# A Nanobody Against a Phage Tail Protein, Change by Change

The target's only tryptophan lies at this binding site, a broad aromatic surface with greasy neighbors on one side and charged residues on the other. The target is a phage tail protein from Arthrobacter, and the binder is a nanobody. Every structure and verdict below is a prediction model's view of the interface, not a laboratory measurement.

Target sequence: MTASNDGCTGEGHYTLATSAVGPVPALPASTLGAGYTPKIGLVGTKVNAKVPTVSLMVWANEPKPSTDETFKDLALGDELTFRGYTLKITSICPGNTQFDLLTQAEPTD

Starting nanobody: DVQLQASGGGSVQAGGSLRLSCVASQNFYKYYIMGWYRQVPGSQRERVALIYGGATDYAGSVEGRFTISRDNAKNSIYLQMNNLKPEDSAVYYCRAIRNDFYWGQGTQVTVSS

Structure prediction before any mutation:
């Protein structure tokens, strides 16, 4: 009866909910320009599994062509990197996830 | 399995308009991120428009000309395409994104100059 609570820590600087337009607070802007700043959408959570997971879709409009990447079934502590942004999953709850931004290692200092 | 059926393609002259529709057979209301993609033979599919969380996002090449919308009561999303250009000619696909990913069959759009 508590499997969802094992992953739902409530910890993390950024919160991303189902149907939200993006995390709160927003990710820091890319130094390369607004079109390079990654956008993130919550694809879904699996809170009743033996290991709770979250899946995320990440995309940016620059550089062209406009592409996206899906990170499926991330567990607590897992990291993803997209265009120099590295995020660490810190909470997996019904209908939301929380994460920290570990680095923003874009091509220019 | 979810089935996505795209329709509304056809031939138009440049400057014309078309409206594409995509209807899902089941489970449509549970998809949080939905969108339209297009593909010219020999190229990768490119993202055209997304609708998610009450927001929309468009490829730069179509912004201001195309509008994505969603009607949950009809299990449908739409793409209104205005001021069409020959470079918009492609097979258009709808996509519904949840823990599983599925592409529907495409609908051909041909824009002649």
């Amino acid at each position: 009866m508590t499997a969802s609570n094992d992953g739902c820590t409530g910890e993390g600087h950024y919160t991303l909910a189902t149907s939200a337009v993006g995390p709160v607070p927003a990710l820091p802007a890319s130094t390369l320009g607004a079109g390079y700043t990654p956008k993130i959408g919550l694809v879904g959570t699996k809170v009743n599994a033996k290991v709770p997971t979250v899946s995320l879709m990440v995309w940016a409009n620059e550089p062209k062509p406009s592409t996206d990447e899906t990170f499926k079934d991330l567990a607590l502590g897992d990291e993803l990197t997209f265009r120099g942004y590295t995020l660490k999953i810190t909470s997996i709850c019904p209908g939301n996830t929380q994460f920290d931004l570990l680095t923003q290692a874009e091509p220019t200092d | 399995d979810v089935q996505l059926q795209a329709s509304g393609g056809g031939s138009v002259q440049a400057g014309g308009s078309l409206r594409l529709s995509c209807v899902a057979s089941q489970n449509f209301y549970k998809y949080y991120i939905m969108g339209w993609y297009r593909q010219v033979p020999g190229s990768q599919r490119e993202r055209v428009a997304l609708i998610y969380g009450g927001a929309t996002d468009y490829a730069g090449s179509v912004e201001g000309r195309f509008t994505i919308s969603r009607d949950n009561a009809k299990n449908s999303i739409y793409l209104q395409m205005n001021n069409l250009k020959p470079e918009d000619s492609a097979v258009y696909y709808c996509r519904a994104i949840r823990n599983d990913f599925y592409w529907g069959q495409g609908t051909q759009v041909t824009v002649s100059s």

Residues are numbered sequentially along each chain. The tryptophan is Trp59. Near it, the target offers Val21, Val43 and Met57 as greasy contacts, Lys39 and Lys64 as positive charges, and Asp68 as a negative one. In the starting model, the nanobody's Leu50, Tyr52 and Arg47 rest against Trp59, Asp57 forms a salt bridge with Lys39, and Arg95 forms one with Asp68. Each round tests changes on the parent sequence, meaning the best design so far.

## Y32I/Y52Q/A55V/D57K

What happens when four CDR positions change together? In CDR1, Tyr32 grazes target Ser19 and Leu42. In CDR2, Tyr52 covers Val21 and Trp59, Ala55 touches Val21, and Asp57 pairs with Lys39 and hydrogen-bonds to Trp59.

Predicted binding is sharply reduced, so the parent sequence stays. The model finds no dependable placement, leaving no new contacts to read. D57K sets a positive charge against positive Lys39, a likely problem, but the four changes cannot be separated.

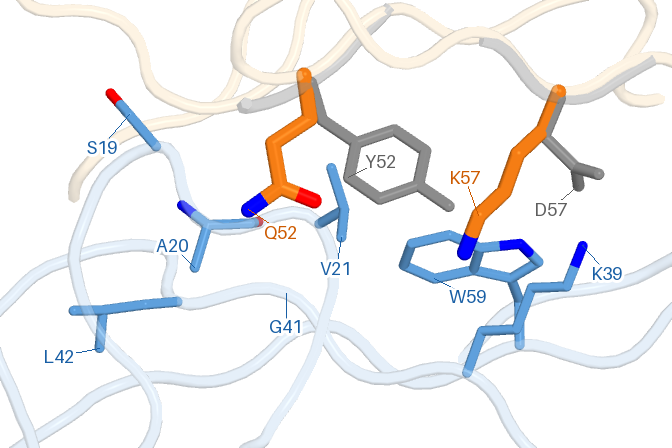
Close-up of D57K and Y52Q laid onto the earlier design's pose, with the old side chains gray, the new ones orange and target residues including Lys39 and Trp59 blue. In every panel, a dashed line is a polar contact in that particular model; the text follows the consensus of the predictions, so the two can differ.

## Y52F

Does Tyr52 need its hydroxyl? It rests against the target's Val21 and Trp59, and Y52F removes only that polar group.

The variant is superior by the score and becomes the parent sequence. Phe52 keeps both contacts and adds Gly41, although Arg47 gives up its salt bridge with Asp68. A less polar ring probably suits this greasy patch better.

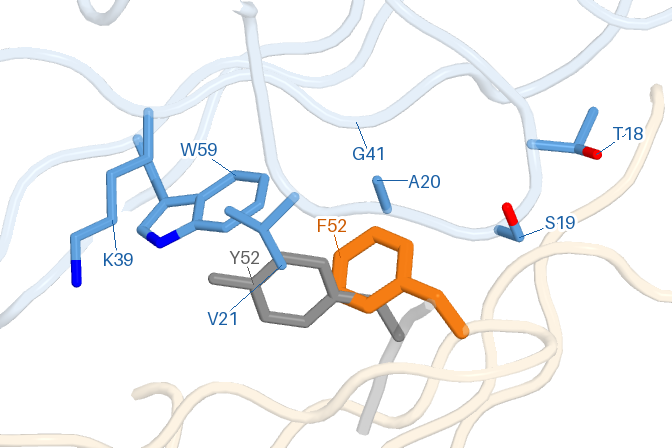
Close-up of Y52F, with target residues including Val21, Gly41 and Trp59.

## A55T

Can the small CDR2 residue Ala55, now touching the target's Ala20, become a threonine?

The change is predicted to be harmful and is not kept. Thr55 touches Val21 instead of Ala20. One contact simply replaces another, which does not explain the drop.

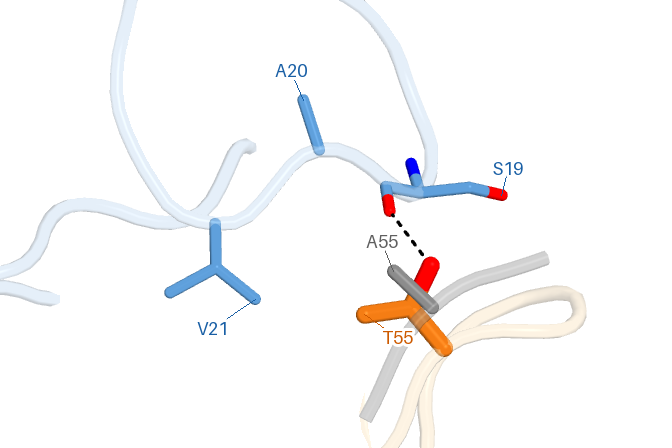
Close-up of A55T, with target residues Ser19, Ala20 and Val21.

## Y32L/L50Y/D57Y/R95S

How does the interface take four changes across all three CDRs? Tyr32 touches target Thr18, Val43 and Gly44; Leu50 covers Met57 and Trp59; Asp57 pairs with Lys39 and also contacts Trp59; Arg95 in CDR3 pairs with Asp68.

Predicted affinity falls steeply, and the parent sequence stands. Again the model gives no reliable placement to inspect. Two changes remove charges that face opposite charges on the target, a plausible cost, but no single change can be blamed.

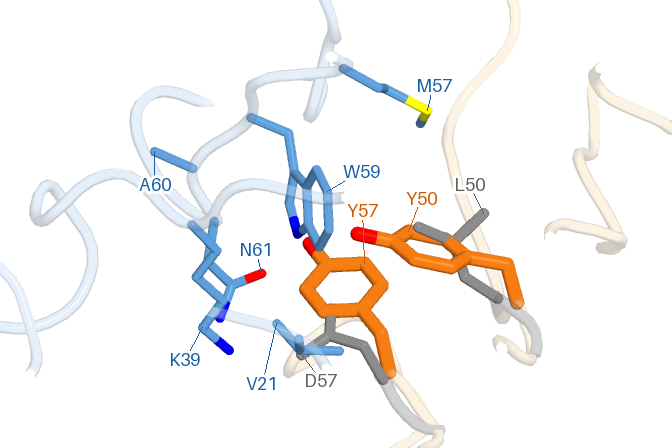
Close-up of D57Y and L50Y laid onto the earlier design's pose, with target residues including Lys39, Met57 and Trp59.

## I33L

Does the shape of a greasy CDR1 side chain matter? Ile33 touches the target's Gly41, Val43 and Met57, and leucine is its close relative.

Predicted binding is essentially unchanged, and the change is not carried forward. Leu33 keeps Val43 and Met57 and swaps Gly41 for Trp59, while Phe52 shifts away from Trp59. Similar size and greasiness probably make the two interchangeable here.

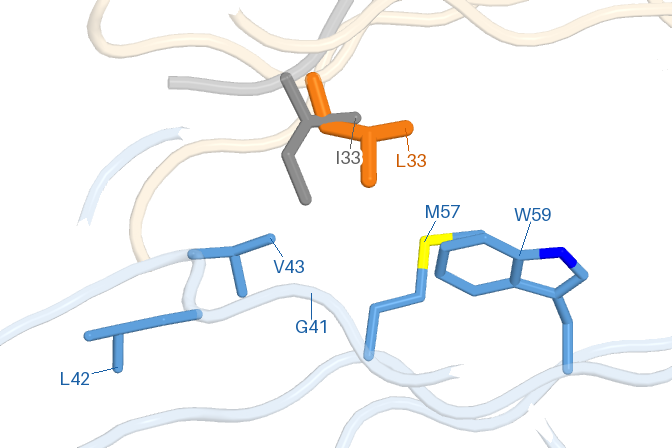
Close-up of I33L, with target residues including Val43, Met57 and Trp59.

## Y31F/M34L/G54S/D100R

Can residues with little or no contact influence the result? Tyr31 and Met34 in CDR1 and Asp100 in CDR3 have no steady target contact in the current model, and Gly54 in CDR2 only grazes Ser19.

Predicted binding is improved, and all four changes join the parent sequence. None of the new side chains holds a steady contact. Nearby, Tyr32 gains Leu42 and Phe52 gains Ser19, but the contacts do not show which change helps.

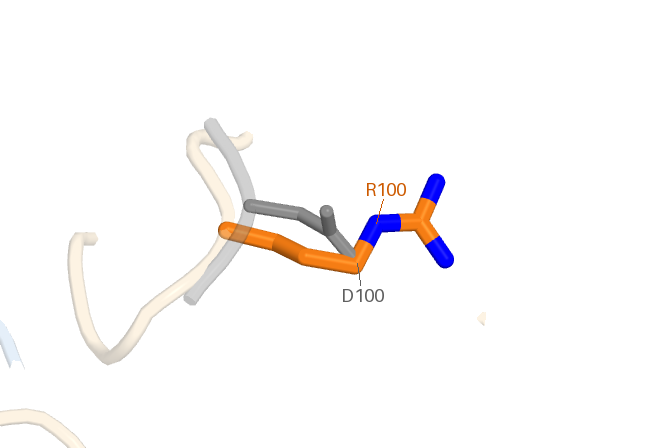
Close-up of D100R, with no target residue near enough to be drawn.

## K30N/I97F/N99G

What follows from one CDR1 change and two in CDR3? Lys30 touches nothing steadily, Ile97 rests against the target's Val43 and Met57, and Asn99 forms a backbone-to-backbone hydrogen bond with Val43.

The modelled interaction gets stronger, and the trio is carried forward. Phe97 keeps Val43 but not Met57, while Asn30 and Gly99 make no steady contact. Elsewhere, Glu46 gains a hydrogen bond to the backbone of Ser66. With contacts both lost and won, the source of the gain stays open.

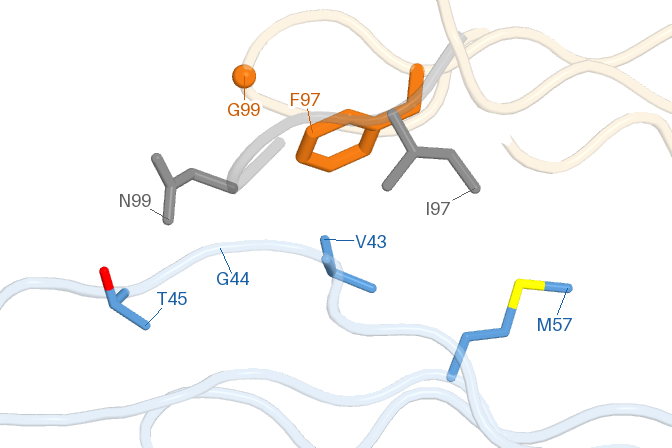
Close-up of I97F and N99G, with target residues including Val43 and Met57.

## Y32L

Is a hydrogen-bonding side chain worth keeping at position 32? In the current model, Tyr32 bonds to the backbone of the target's Leu42 and Val43. Leucine cannot do that.

This variant is superior by the score and becomes the parent sequence. Leu32 rests against Ser19 and Val43, and Phe52 also reaches Val43. A greasy side chain probably fits beside Val43 well enough to outweigh the lost bonds. The same change sat in an earlier losing group, so its companions or the background may have mattered there.

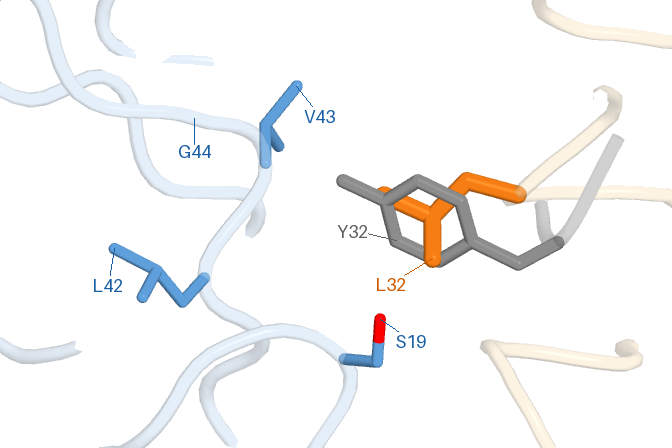
Close-up of Y32L, with target residues including Ser19, Leu42 and Val43.

## A55T, on the new background

Does threonine at position 55 behave differently now that its surroundings have changed? Ala55 merely grazes the target's Val21.

Predicted affinity stays about level, so the parent sequence keeps alanine. Thr55 makes a firmer contact with Val21, as a larger side chain might, yet that brings no clear gain.

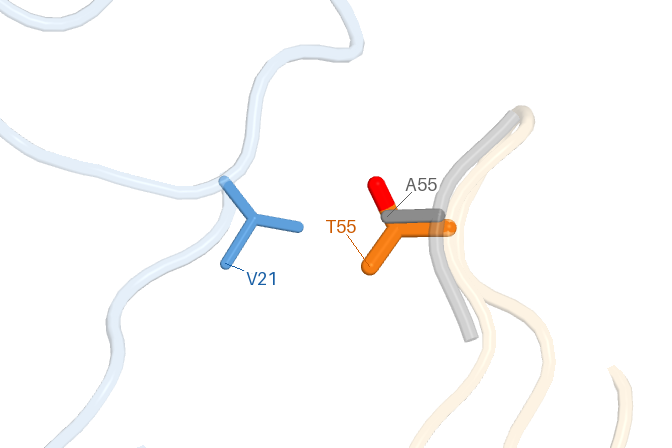
Close-up of A55T on the newer background, with target residue Val21.

## F28I/Y29S/A55T

What if the same threonine arrives with two CDR1 changes? Phe28 and Tyr29 have no steady contact with the target, and Ala55 still grazes Val21.

The combination is predicted to be helpful, and all three changes enter the parent sequence. Thr55 again rests against Val21, while Ile28 and Ser29 touch nothing steadily. Because A55T alone is roughly neutral on this background, the gain seems to depend on the CDR1 changes, though the contacts do not show how.

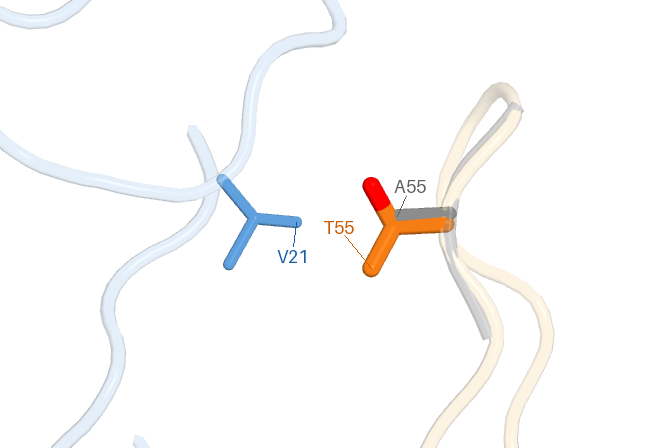
Close-up of A55T from the three-change variant, with target residue Val21.

## F101I

Does CDR3 need an aromatic ring at position 101? Phe101 rests against the target's Thr70.

The variant is inferior by the score, and phenylalanine stays. Ile101 has no steady contact, probably because it is smaller, and Gly60 also loses its backbone hydrogen bond with Asn61.

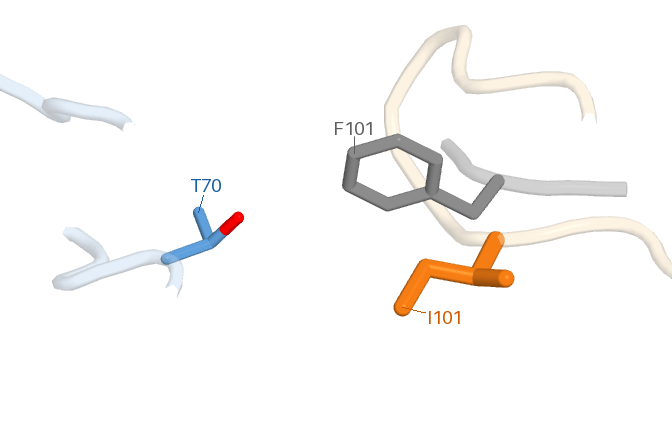
Close-up of F101I, with target residue Thr70.

## F52Y/D57N/Y58W

Can three CDR2 neighbors change at once? Phe52 now spans seven target residues, from Ser19 to Trp59. Asp57 pairs with Lys39 and hydrogen-bonds to Trp59 and Asn61, and Tyr58 bonds to Asn61 through its backbone.

Predicted binding is greatly reduced, and none of the three is kept. No trustworthy placement emerges. D57N removes the negative charge facing Lys39, which may contribute, but the shares cannot be divided.

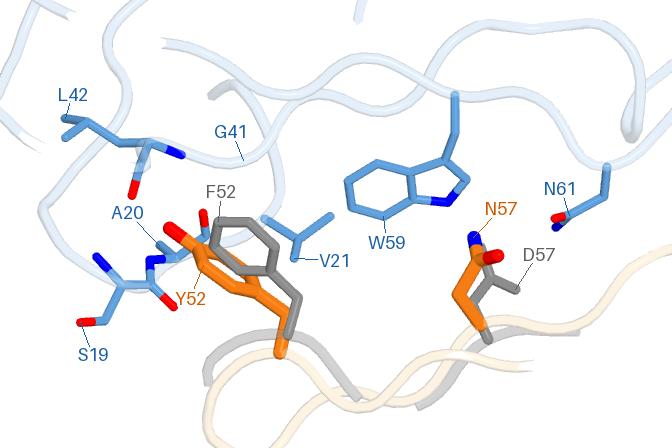
Close-up of F52Y and D57N laid onto the earlier design's pose, with target residues including Val21, Trp59 and Asn61.

## L32Q/F52W/A59S

Will a larger ring serve at position 52 while two neighbors turn polar? Leu32 touches the target's Ser19 and Val43, Phe52 covers its seven residues, and Ala59 grazes Asn61 and Ser66.

The modelled interaction gets much weaker, so the parent sequence holds. Trp52 touches the same seven residues and Ser59 grazes the same two, but Gln32 only brushes Ser19. Polar glutamine probably suits the spot beside Val43 poorly, though it may not be the sole cause.

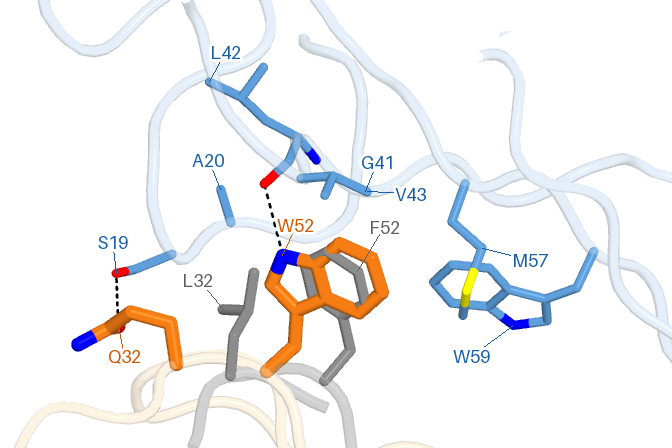
Close-up of F52W and L32Q, with target residues including Ser19, Val43 and Trp59.

## F52H/G53Q/A59P/F97S

Can new hydrogen bonds stand in for greasy rings? Phe52 spans its seven target residues, Phe97 rests against Val43, Gly53 grazes Ser19, and Ala59 grazes Asn61 and Ser66.

This set is predicted to be very harmful and is dropped. His52 and Gln53 gain hydrogen bonds to the backbone of Val21 and Thr18, respectively. Yet His52 touches fewer residues, Ser97 touches none steadily, and Pro59 changes little. Losing two greasy rings is the likeliest cost, with the usual doubt about a group.

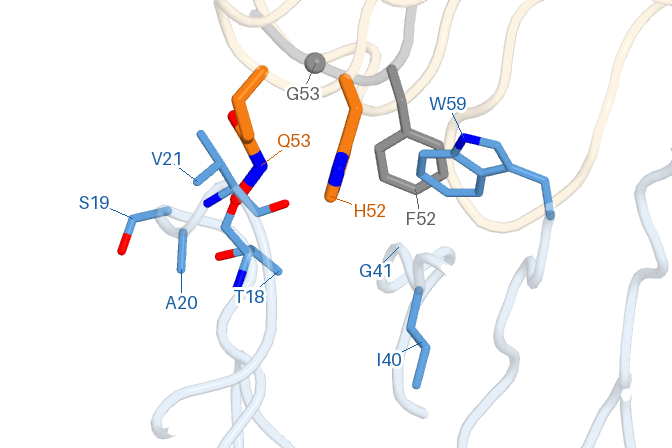
Close-up of F52H and G53Q, with target residues including Thr18, Val21 and Trp59.

## L32D/I33F/Y58M

What do a charge, a larger ring and a flexible chain do here? Leu32 rests against the target's Ser19 and Val43, Ile33 against Met57, and Tyr58 uses its backbone to bond to Asn61.

Predicted affinity falls heavily, leaving the parent sequence in place. Asp32 only grazes Val43, while Phe33 keeps Met57 and Met58 keeps the backbone bond. A charged group beside greasy Val43 is a plausible fault, but the trio is not untangled.

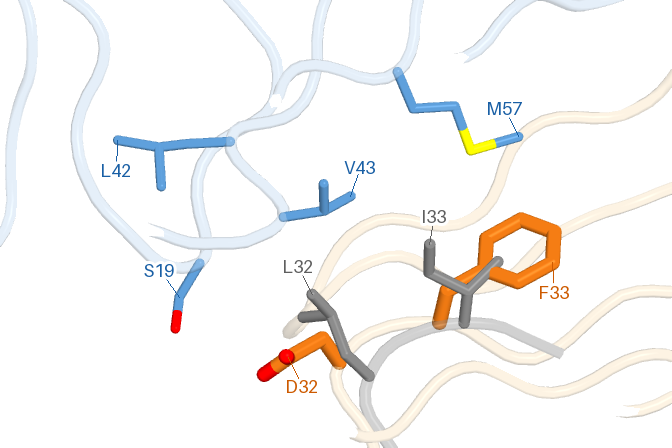
Close-up of L32D and I33F, with target residues including Ser19, Val43 and Met57.

## L50Y

Could a tyrosine at position 50 improve on Leu50, which rests against the target's Met57 and Trp59?

By the score it is far inferior, and leucine remains. Tyr50 keeps both contacts and even hydrogen-bonds to Asp68, but the salt bridge between the binder's Glu46 and target Lys64 disappears. The bulkier side chain probably disturbs its surroundings.

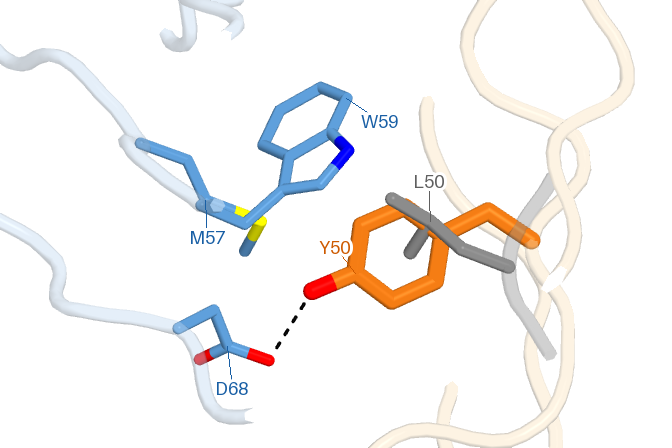
Close-up of L50Y, with target residues Met57, Trp59 and Asp68.

## A59Y

Is there room for a large side chain where Ala59 grazes the target's Asn61 and Ser66?

Predicted binding is strongly reduced, and the change is rejected. Tyr59 touches Lys64 and Ser66, but Glu46 loses its salt bridge with Lys64, and Arg47 its hydrogen bond to the backbone of Ala60. Size is the likely trouble.

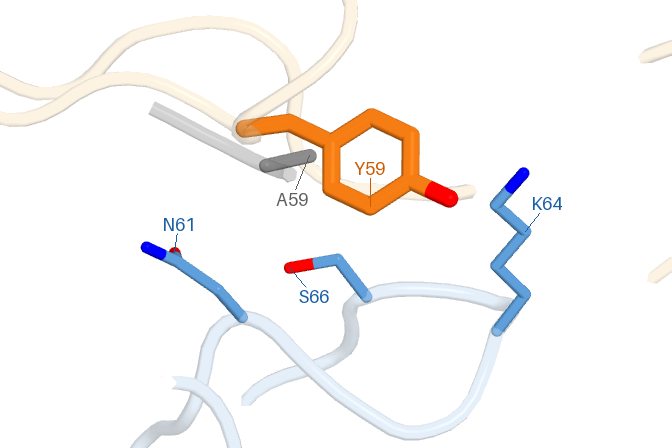
Close-up of A59Y, with target residues Asn61, Lys64 and Ser66.

## F52L

Is greasiness alone enough at position 52, where Phe52 covers seven target residues?

The change is predicted to be severely harmful, and phenylalanine stays. Leu52 keeps only Gly41 and Trp59. It is greasy but smaller and lacks a flat ring, which probably explains the lost coverage.

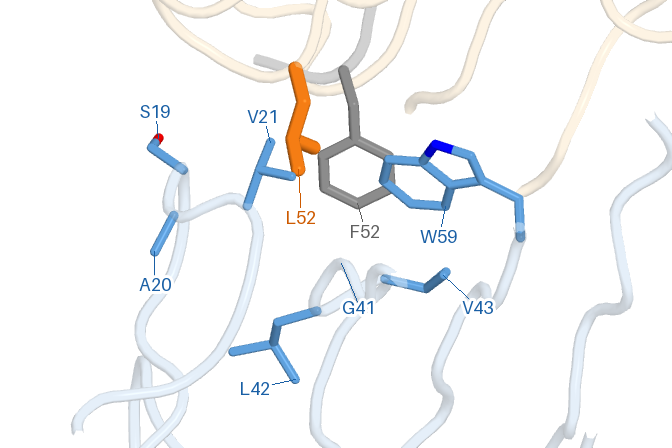
Close-up of F52L, with target residues including Val21, Val43 and Trp59.

## Y58I

Does the side chain of Tyr58 matter if its known bond to the target's Asn61 comes from the backbone?

Predicted binding is reduced, so tyrosine is retained. Ile58 keeps that bond, but the Glu46 salt bridge with Lys64 and the Gly60 backbone bond with Asn61 are lost. The contacts do not show why the side chain affects them.

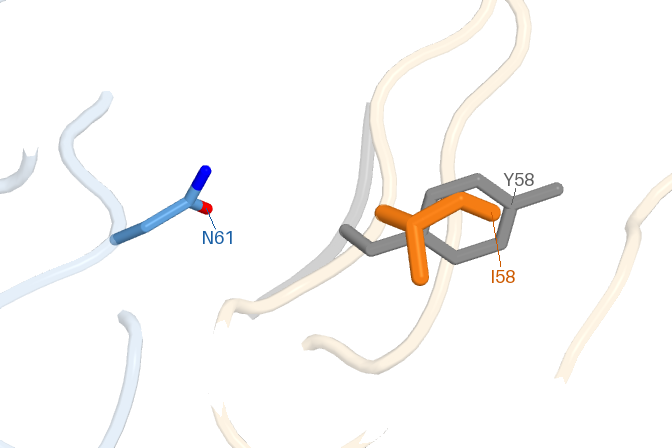
Close-up of Y58I, with target residue Asn61.

## The best design

The best design is the parent sequence established by F28I/Y29S/A55T, and its predicted binding is far better than that of the start.

Final nanobody: DVQLQASGGGSVQAGGSLRLSCVASQNISNFLILGWYRQVPGSQRERVALIFGSTTDYAGSVEGRFTISRDNAKNSIYLQMNNLKPEDSAVYYCRAFRGRFYWGQGTQVTVSS

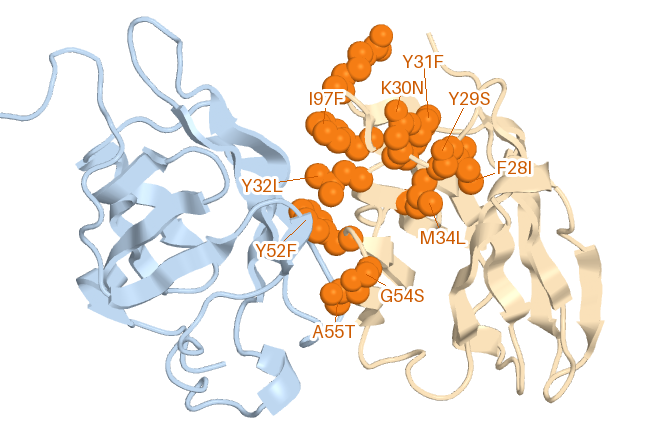
The whole final complex, with the target pale blue, the binder pale orange and the side chains that differ from the start shown as orange spheres.

## What this target wants from a binder

The predictions favor a greasy center around Trp59. Position 52 matters most clearly: phenylalanine beats tyrosine and leucine in single changes, and glutamine, histidine and tryptophan appear only in losing groups. Leucine suits position 50, where tyrosine fails even with an added hydrogen bond. Position 32 favors leucine on the later background, while its polar or charged replacements fall within losing groups. Position 33 accepts isoleucine or leucine.

At the edges, the predictions favor keeping Asp57 opposite Lys39 and Arg95 opposite Asp68, though both were tested only in groups. Position 59 should stay small, Tyr58 is worth keeping, and Phe101 serves better than isoleucine beside Thr70. Phenylalanine at 97 looks suitable, but no single change proves it. Threonine at 55 depends on its background.

The main things to avoid are shrinking or adding polarity to the ring at 52, crowding positions 50 and 59, and trusting a new hydrogen bond to repay lost greasy coverage. Some helpful changes touch nothing steadily, so contacts alone do not tell the whole story.